User: A tryptophan sits in a loop of my target, a Nocardioides protein with an HNH endonuclease signature motif. How does my 64-residue minibinder meet it and its surroundings?
Target: MRVTKVIDLNQPVSVDRYEVGARMALRATLREPTCVFPWCSRPARQCDKDHCTPYAEGGGTCDHNLAPLCRRHHRLKTHTAWTYERLPLDIGWRWTDPHGMRYLRDHHGTRPLSMTTFPERPPLEAA
Starting binder: QRELLEIFASPAFREYMKRNFSKIIADSFLDYVEYTKKYPEDDFDIRELYNMFISLREFNLRNQ

Predicted complex (target, then binder):
Amino acid sequence: MRVTKVIDLNQPVSVDRYEVGARMALRATLREPTCVFPWCSRPARQCDKDHCTPYAEGGGTCDHNLAPLCRRHHRLKTHTAWTYERLPLDIGWRWTDPHGMRYLRDHHGTRPLSMTTFPERPPLEAA
Amino acid sequence: QRELLEIFASPAFREYMKRNFSKIIADSFLDYVEYTKKYPEDDFDIRELYNMFISLREFNLRNQ
């Protein structure tokens, strides 16, 4: 087997426009092979590439702000109060539902996170 | 598969959740079940909903 092209996902790509081109779509697919919604397994190739922070709100069209969402979960995010964010260092994705319940989605799967508002300790990122 | 969704959406299951789970967990799961039933997608995999329920049940037990 011969390798004719290498894609370096550690060198971020950004463009000064809304549209996600084929290069950035491929990079998003390679970075996250499935929809990043909790417990979803839809292949990323079949997903929209969603701006985590909306473009209209200043979110860039760049590798760290794009994630694959299947049509069902893209619609859910658009029409409900579900929100998500990429965690630093490619740790994964933190989702918050309309009731304040939080979830961690990473390469091991999805798990619920504890509410961090109790006064016993300062809030930390939970697992 | 569709039978499991009807169980999760049933009044009996709603009362089970309200009785045995914290309010936030019950509300979160039951709202997602209602969204799933209201907007059925042809290729929705019920195992994802089942896995969500199991994870929330384990989480609820660990935080009692």

Model: Binder helix 4 lies against that residue, Trp39, and reaches the target's strand residues Met101 and Pro112. Helix 3 meets the target's His99, Arg72, His73 and Leu76. Every structure and outcome here comes from a computer model, not from an experiment.

User: What do the binder mutations S28E, E41P, E48R and S55A do together?

Model: They are predicted to diminish binding greatly, leaving no reliable pose. Binder Ser28 originally hydrogen-bonds to target Asp97, and Glu48 to target Ser41. Glutamate near Asp97 and arginine near target Arg72 could both bring repulsion, but neither is tested alone.

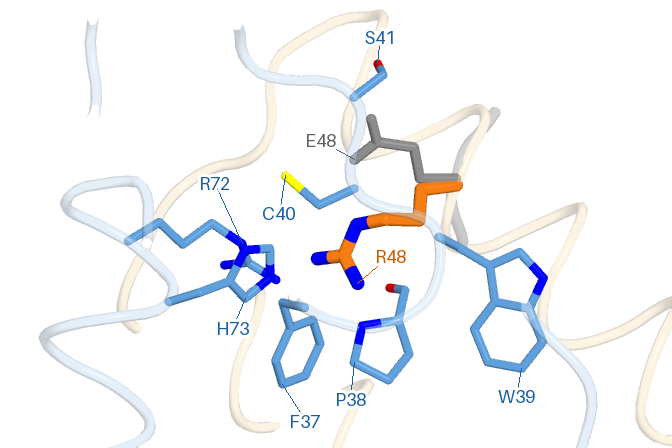
E48R laid onto the earlier pose near target Cys40, Ser41 and Arg72, with the old side chain gray, the new one orange and the target blue. Throughout, dashed lines are the polar contacts of just the one model drawn; the text counts only contacts that most of the models share.

User: What about A12S, M17L, Y35F and F44E?

Model: This design scores level with the start, which stays the running best. Binder positions 12 and 17 make no lasting contact. Phe35 keeps target Leu76 but trades Thr80 for Arg72, while Glu44 gives up packing on Arg72 to hydrogen-bond with target Ser41. Gains and losses may cancel.

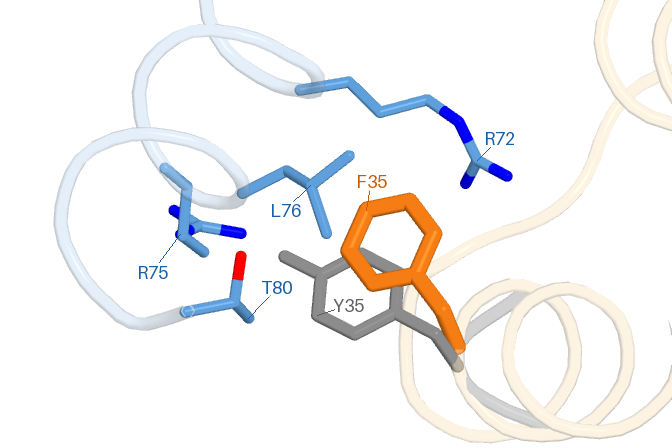
Y35F beside target Arg72, Leu76 and Thr80.

User: And P40F, in the binder's loop?

Model: Predicted binding is stronger, making this the running best. Proline has no steady contact, whereas phenylalanine packs against target Arg72, His73 and Leu76, probably because its broad ring can cover that helix surface. Arg72 also changes partners, losing hydrogen bonds to binder Tyr32 and Thr36 but gaining one to Asp43's backbone and a salt bridge with Glu48.

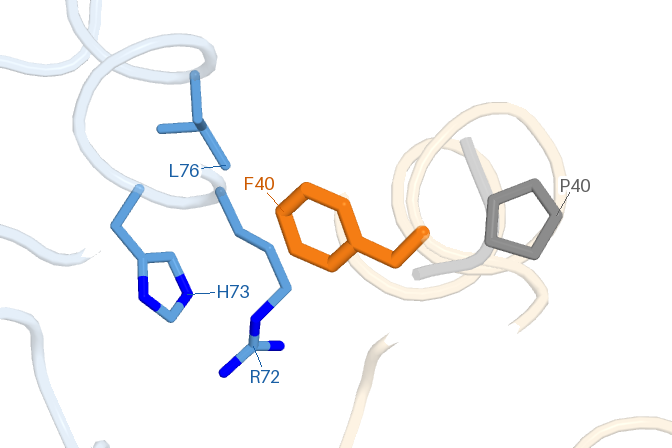
P40F with target Arg72, His73 and Leu76.

User: Keeping Phe40, what if I add I7Y, E15S, S22H and F53Y?

Model: The design scores above the running best and replaces it, carrying all four forward. Only His22, in a binder loop, gains a contact, with target Met115. Binder Ile25 moves from Met101 to Met115, and Phe59 reaches Met115 too. Burying that greasy side chain may help, though no mutation can be credited individually.

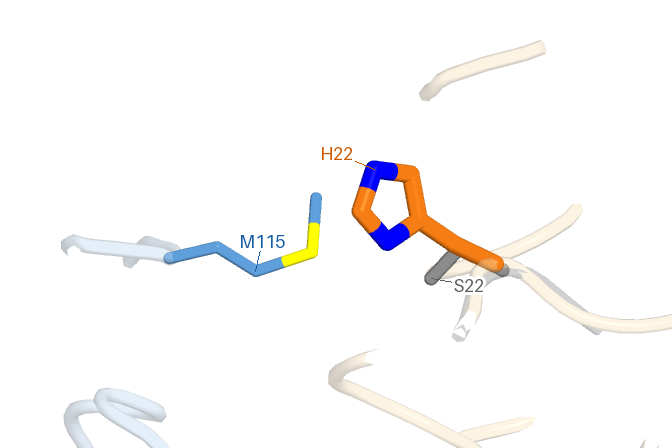
S22H next to target Met115.

User: How does the new running best take H22Q, N51W, M52W and F59A?

Model: The set is predicted to destabilize the complex severely. Binder Phe59 covers target Met101 and Pro112 through Met115, and alanine loses all of that. Gln22 only brushes Met115, and Trp51 only brushes Trp39. Trp52 spreads from target Trp39 onto Phe37, Trp82 and Tyr103, so extra contact is no guarantee. Losing the Phe59 ring is a plausible cause, though not an isolated one.

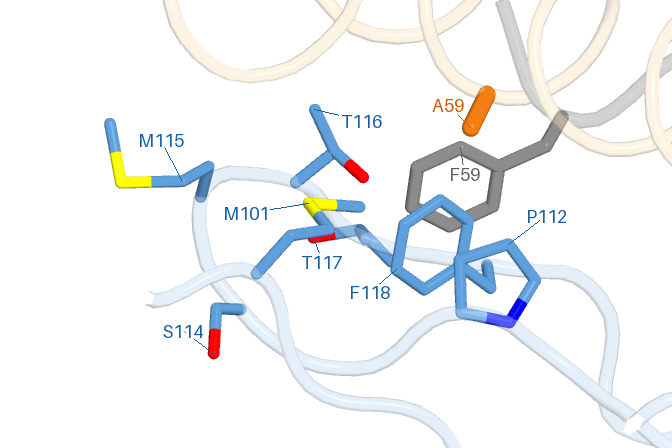
F59A facing target Met101, Pro112, Ser114 and Met115.

User: What comes of D27K, D31A, Y32E and F40Y?

Model: Predicted binding is much weaker, and the binder has no dependable placement. Its Asp27 and Asp31 normally meet target His99, and alanine cannot keep Asp31's side-chain hydrogen bonding. Tyr32 packs on target Phe37 and Leu76 and hydrogen-bonds to His73, so glutamate likely puts charge on a hydrophobic patch. The effect of Phe40's added hydroxyl cannot be separated out.

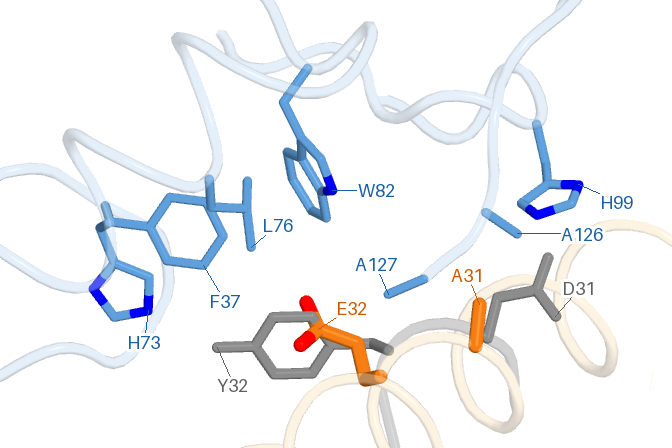
Y32E and D31A laid onto the earlier pose, near target Phe37, His73, Leu76 and His99.

User: Suppose I make D27Y, S28D, L56I and F59Q.

Model: That scores far below the running best, with no trustworthy pose. Binder Asp28 would face the like-charged target Asp97, and Gln59 replaces a ring on the hydrophobic strands with a polar group. Either could be costly, as could disturbing binder Leu56 on Pro112 or Asp27 on His99.

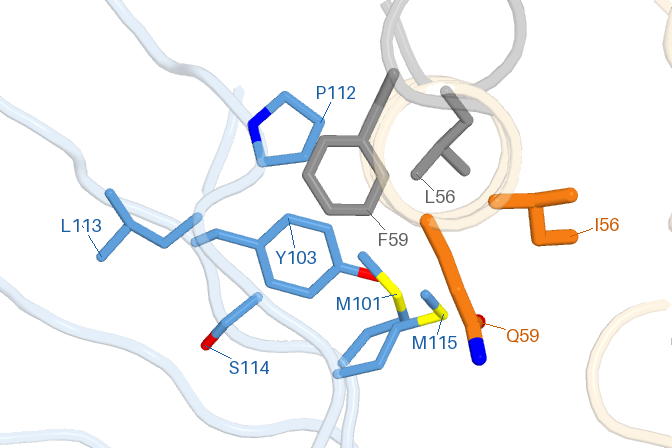
F59Q and L56I laid onto the earlier pose, by target Met101, Pro112 and Met115.

User: What does I54R do alone?

Model: Predicted binding is essentially unchanged, so Ile54 stays. Neither side chain at this helix 4 position settles against the target, which probably explains why charge is tolerated.

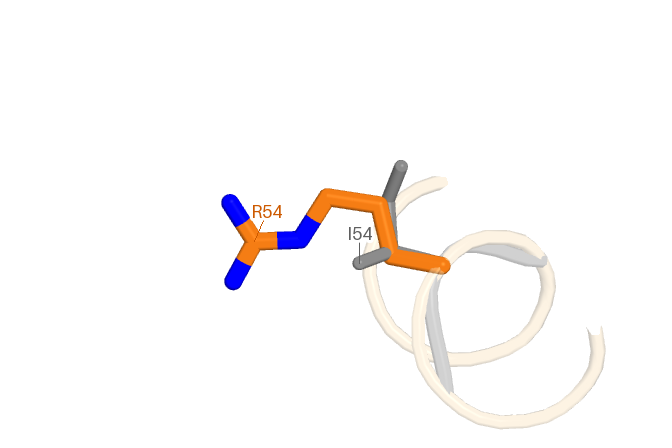
I54R, with no target residue close enough to draw.

User: And M52L, on the same helix?

Model: It is predicted to diminish binding sharply. Leucine still touches target Trp39 and adds Tyr103. As in the Trp52 design, binder Ser28 gains a hydrogen bond to Tyr103, while Phe40 loses target His73 and Asp43 stops packing on Arg72. Methionine's slim, flexible chain may fit where branched or bulky ones shift the binder, although the contacts hardly explain so large a drop.

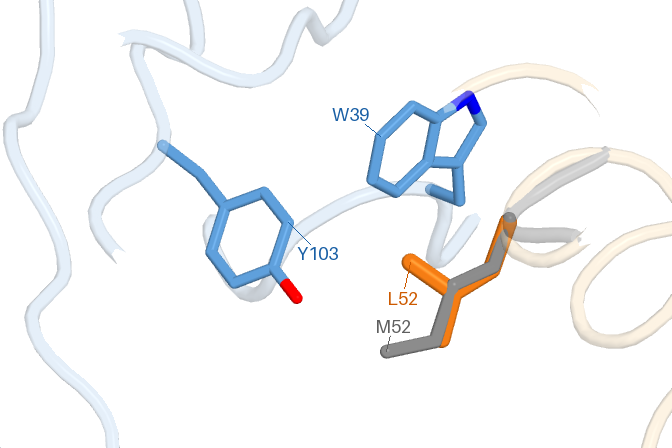
M52L beside target Trp39 and Tyr103.

User: How about D31S in helix 3?

Model: It scores about the same as the running best and is not kept. Serine preserves the packing and hydrogen bond with target His99, and binder Asp27 adds a backbone hydrogen bond there. The negative charge at 31 seems dispensable.

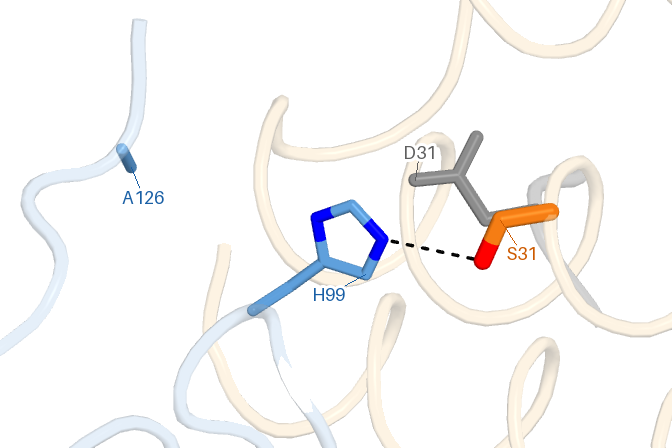
D31S near target His99.

User: What happens with I25L, S28N, F40S and M52K?

Model: Together they are predicted to destabilize the complex heavily, and no convincing pose emerges. Binder Ser40 lacks the ring that covers target Arg72 and His73, and Lys52 brings charge to Trp39. Leu25 and Asn28 change the shapes facing target Met115 and Asp97. Any of these could contribute.

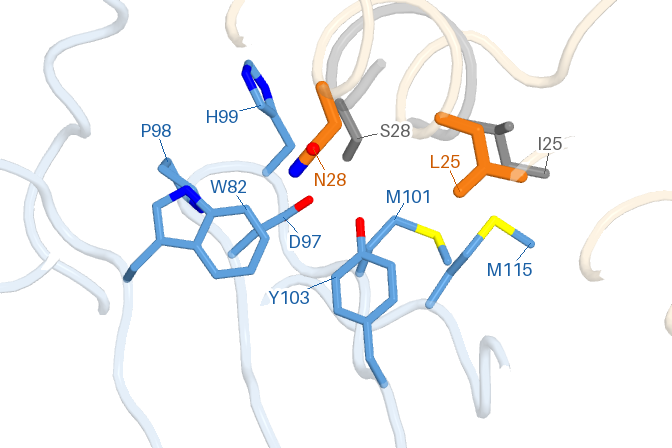
S28N and I25L laid onto the earlier pose, near target Asp97, Met101 and Met115.

User: What is the effect of N51S?

Model: The score holds steady, so Asn51 remains. Serine packs against target Trp39, which asparagine only grazes, but binder Asp43 loses its packing on Arg72, perhaps offsetting that.

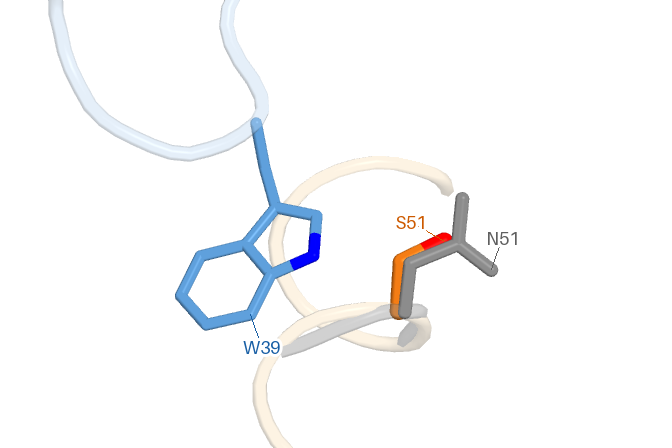
N51S beside target Trp39.

User: And E34D?

Model: No real change in binding is predicted, and Glu34 stays. This helix 3 residue keeps its charge and has no persistent target contact at either length.

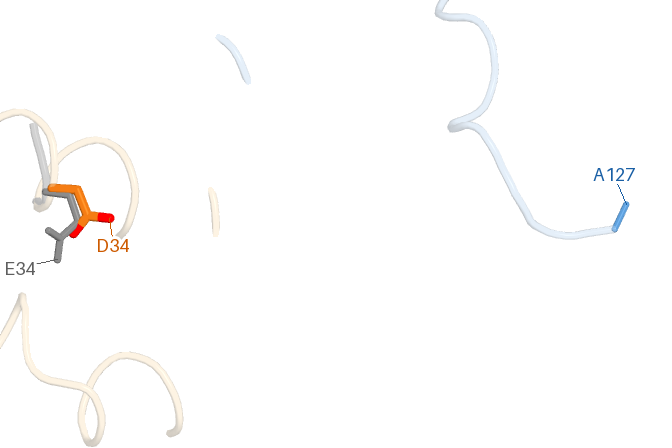
E34D with target Ala127.

User: Does I24V make a difference?

Model: The design ties with the running best, which is retained. Binder Val24 reaches target His99, Met101 and Met115 just as isoleucine does, so the extra carbon appears unnecessary.

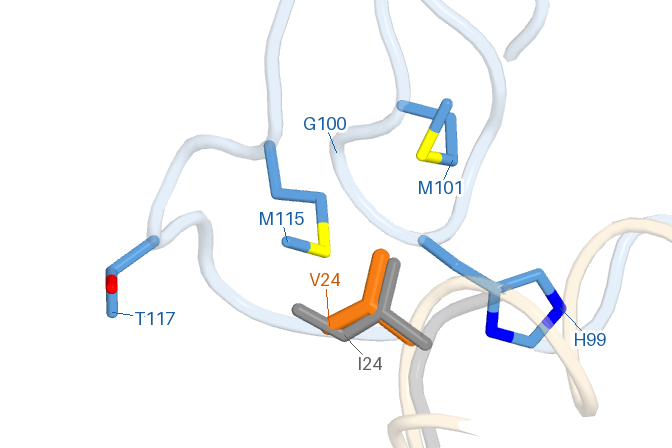
I24V among target His99, Met101 and Met115.

User: How do H22Q, Y32M, D45N and L56N fare?

Model: Predicted binding is far weaker, with the binder's position left uncertain. Its Met32 lacks tyrosine's ring and the hydroxyl that can bond to target His73, and Asn56 offers a polar group to the nonpolar Pro112. These look likelier causes than changing the marginal Asp45, though His22's packing on Met115 may matter too.

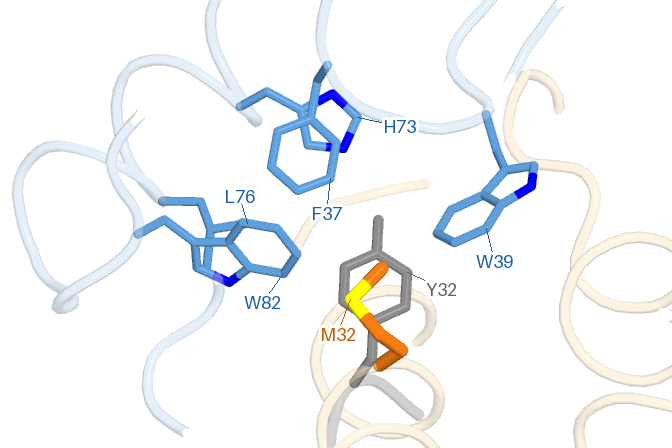
Y32M laid onto the earlier pose, near target Phe37, His73 and Leu76.

User: What about D43E in the binder's loop?

Model: It scores on a par with the running best and is not adopted. Glutamate keeps the backbone hydrogen bond to target Arg72 but loses the packing there and the salt bridge with Arg42. Binder Phe40 picks up Leu76 and Asn51 picks up Trp39, which may compensate.

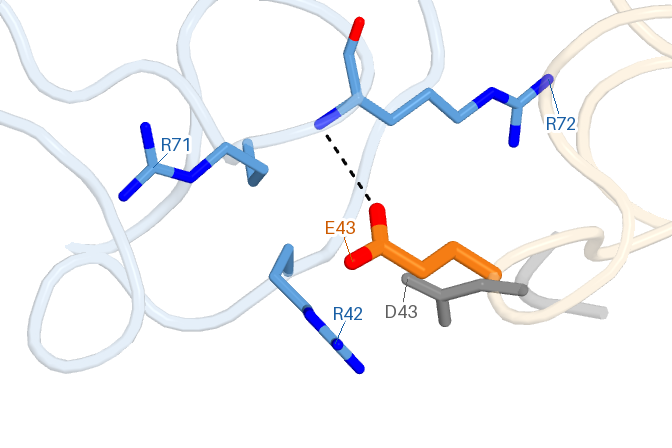
D43E near target Arg42 and Arg72.

User: And N51E?

Model: Predicted binding stays about where it is, so the mutation is dropped. Like asparagine, binder Glu51 only skims target Trp39, suggesting a forgiving position at the interface's edge.

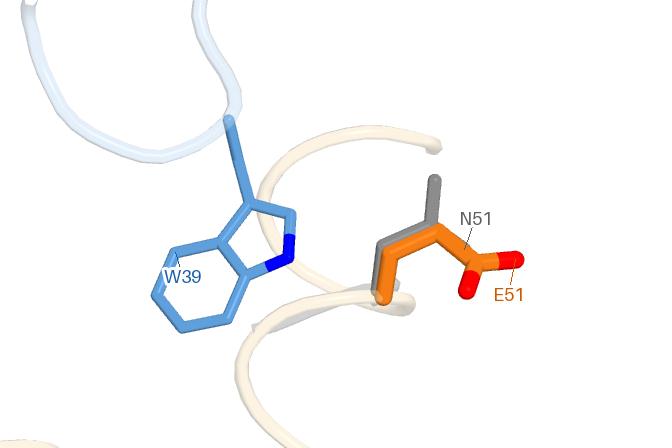
N51E beside target Trp39.

User: Which design is best overall, and what does this target want?

Model: The best carries P40F together with I7Y, E15S, S22H and F53Y. It scores above the start and has a confidently predicted interface.
Final binder: QRELLEYFASPAFRSYMKRNFHKIIADSFLDYVEYTKKYFEDDFDIRELYNMYISLREFNLRNQ

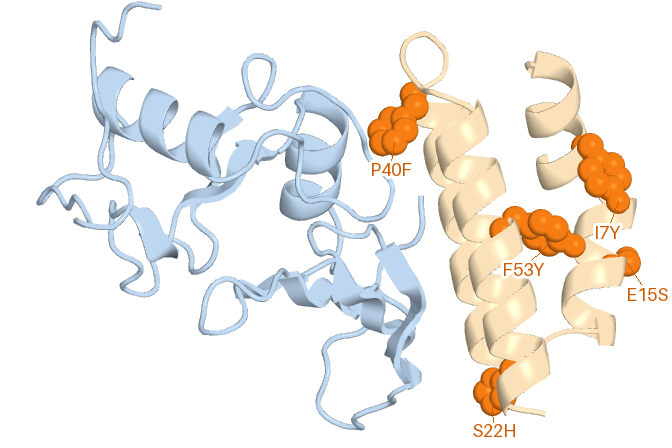
The final complex, with the target pale blue, the binder pale orange and side chains that differ from the start as orange spheres.

The predictions favor phenylalanine at binder position 40, against target Arg72 and His73, and methionine at 52, against Trp39. Single mutations support both.

Evidence from grouped mutations is less certain. It favors binder Tyr32 on target Phe37 and Leu76, Leu56 on Pro112, Phe59 across the strands, a small Ser28 at Asp97, and possibly His22 on Met115. Binder Glu48 suits target Ser41 and Arg72, position 31 accepts aspartate or serine at His99, and position 24 accepts isoleucine or valine. Positions 34, 43, 51 and 54 tolerate the substitutions tried.

The predictions argue against leucine at 52 and, more tentatively, against acids at 28, positive charge at 48, and small or polar replacements for the hydrophobic residues at 32, 40, 56 and 59.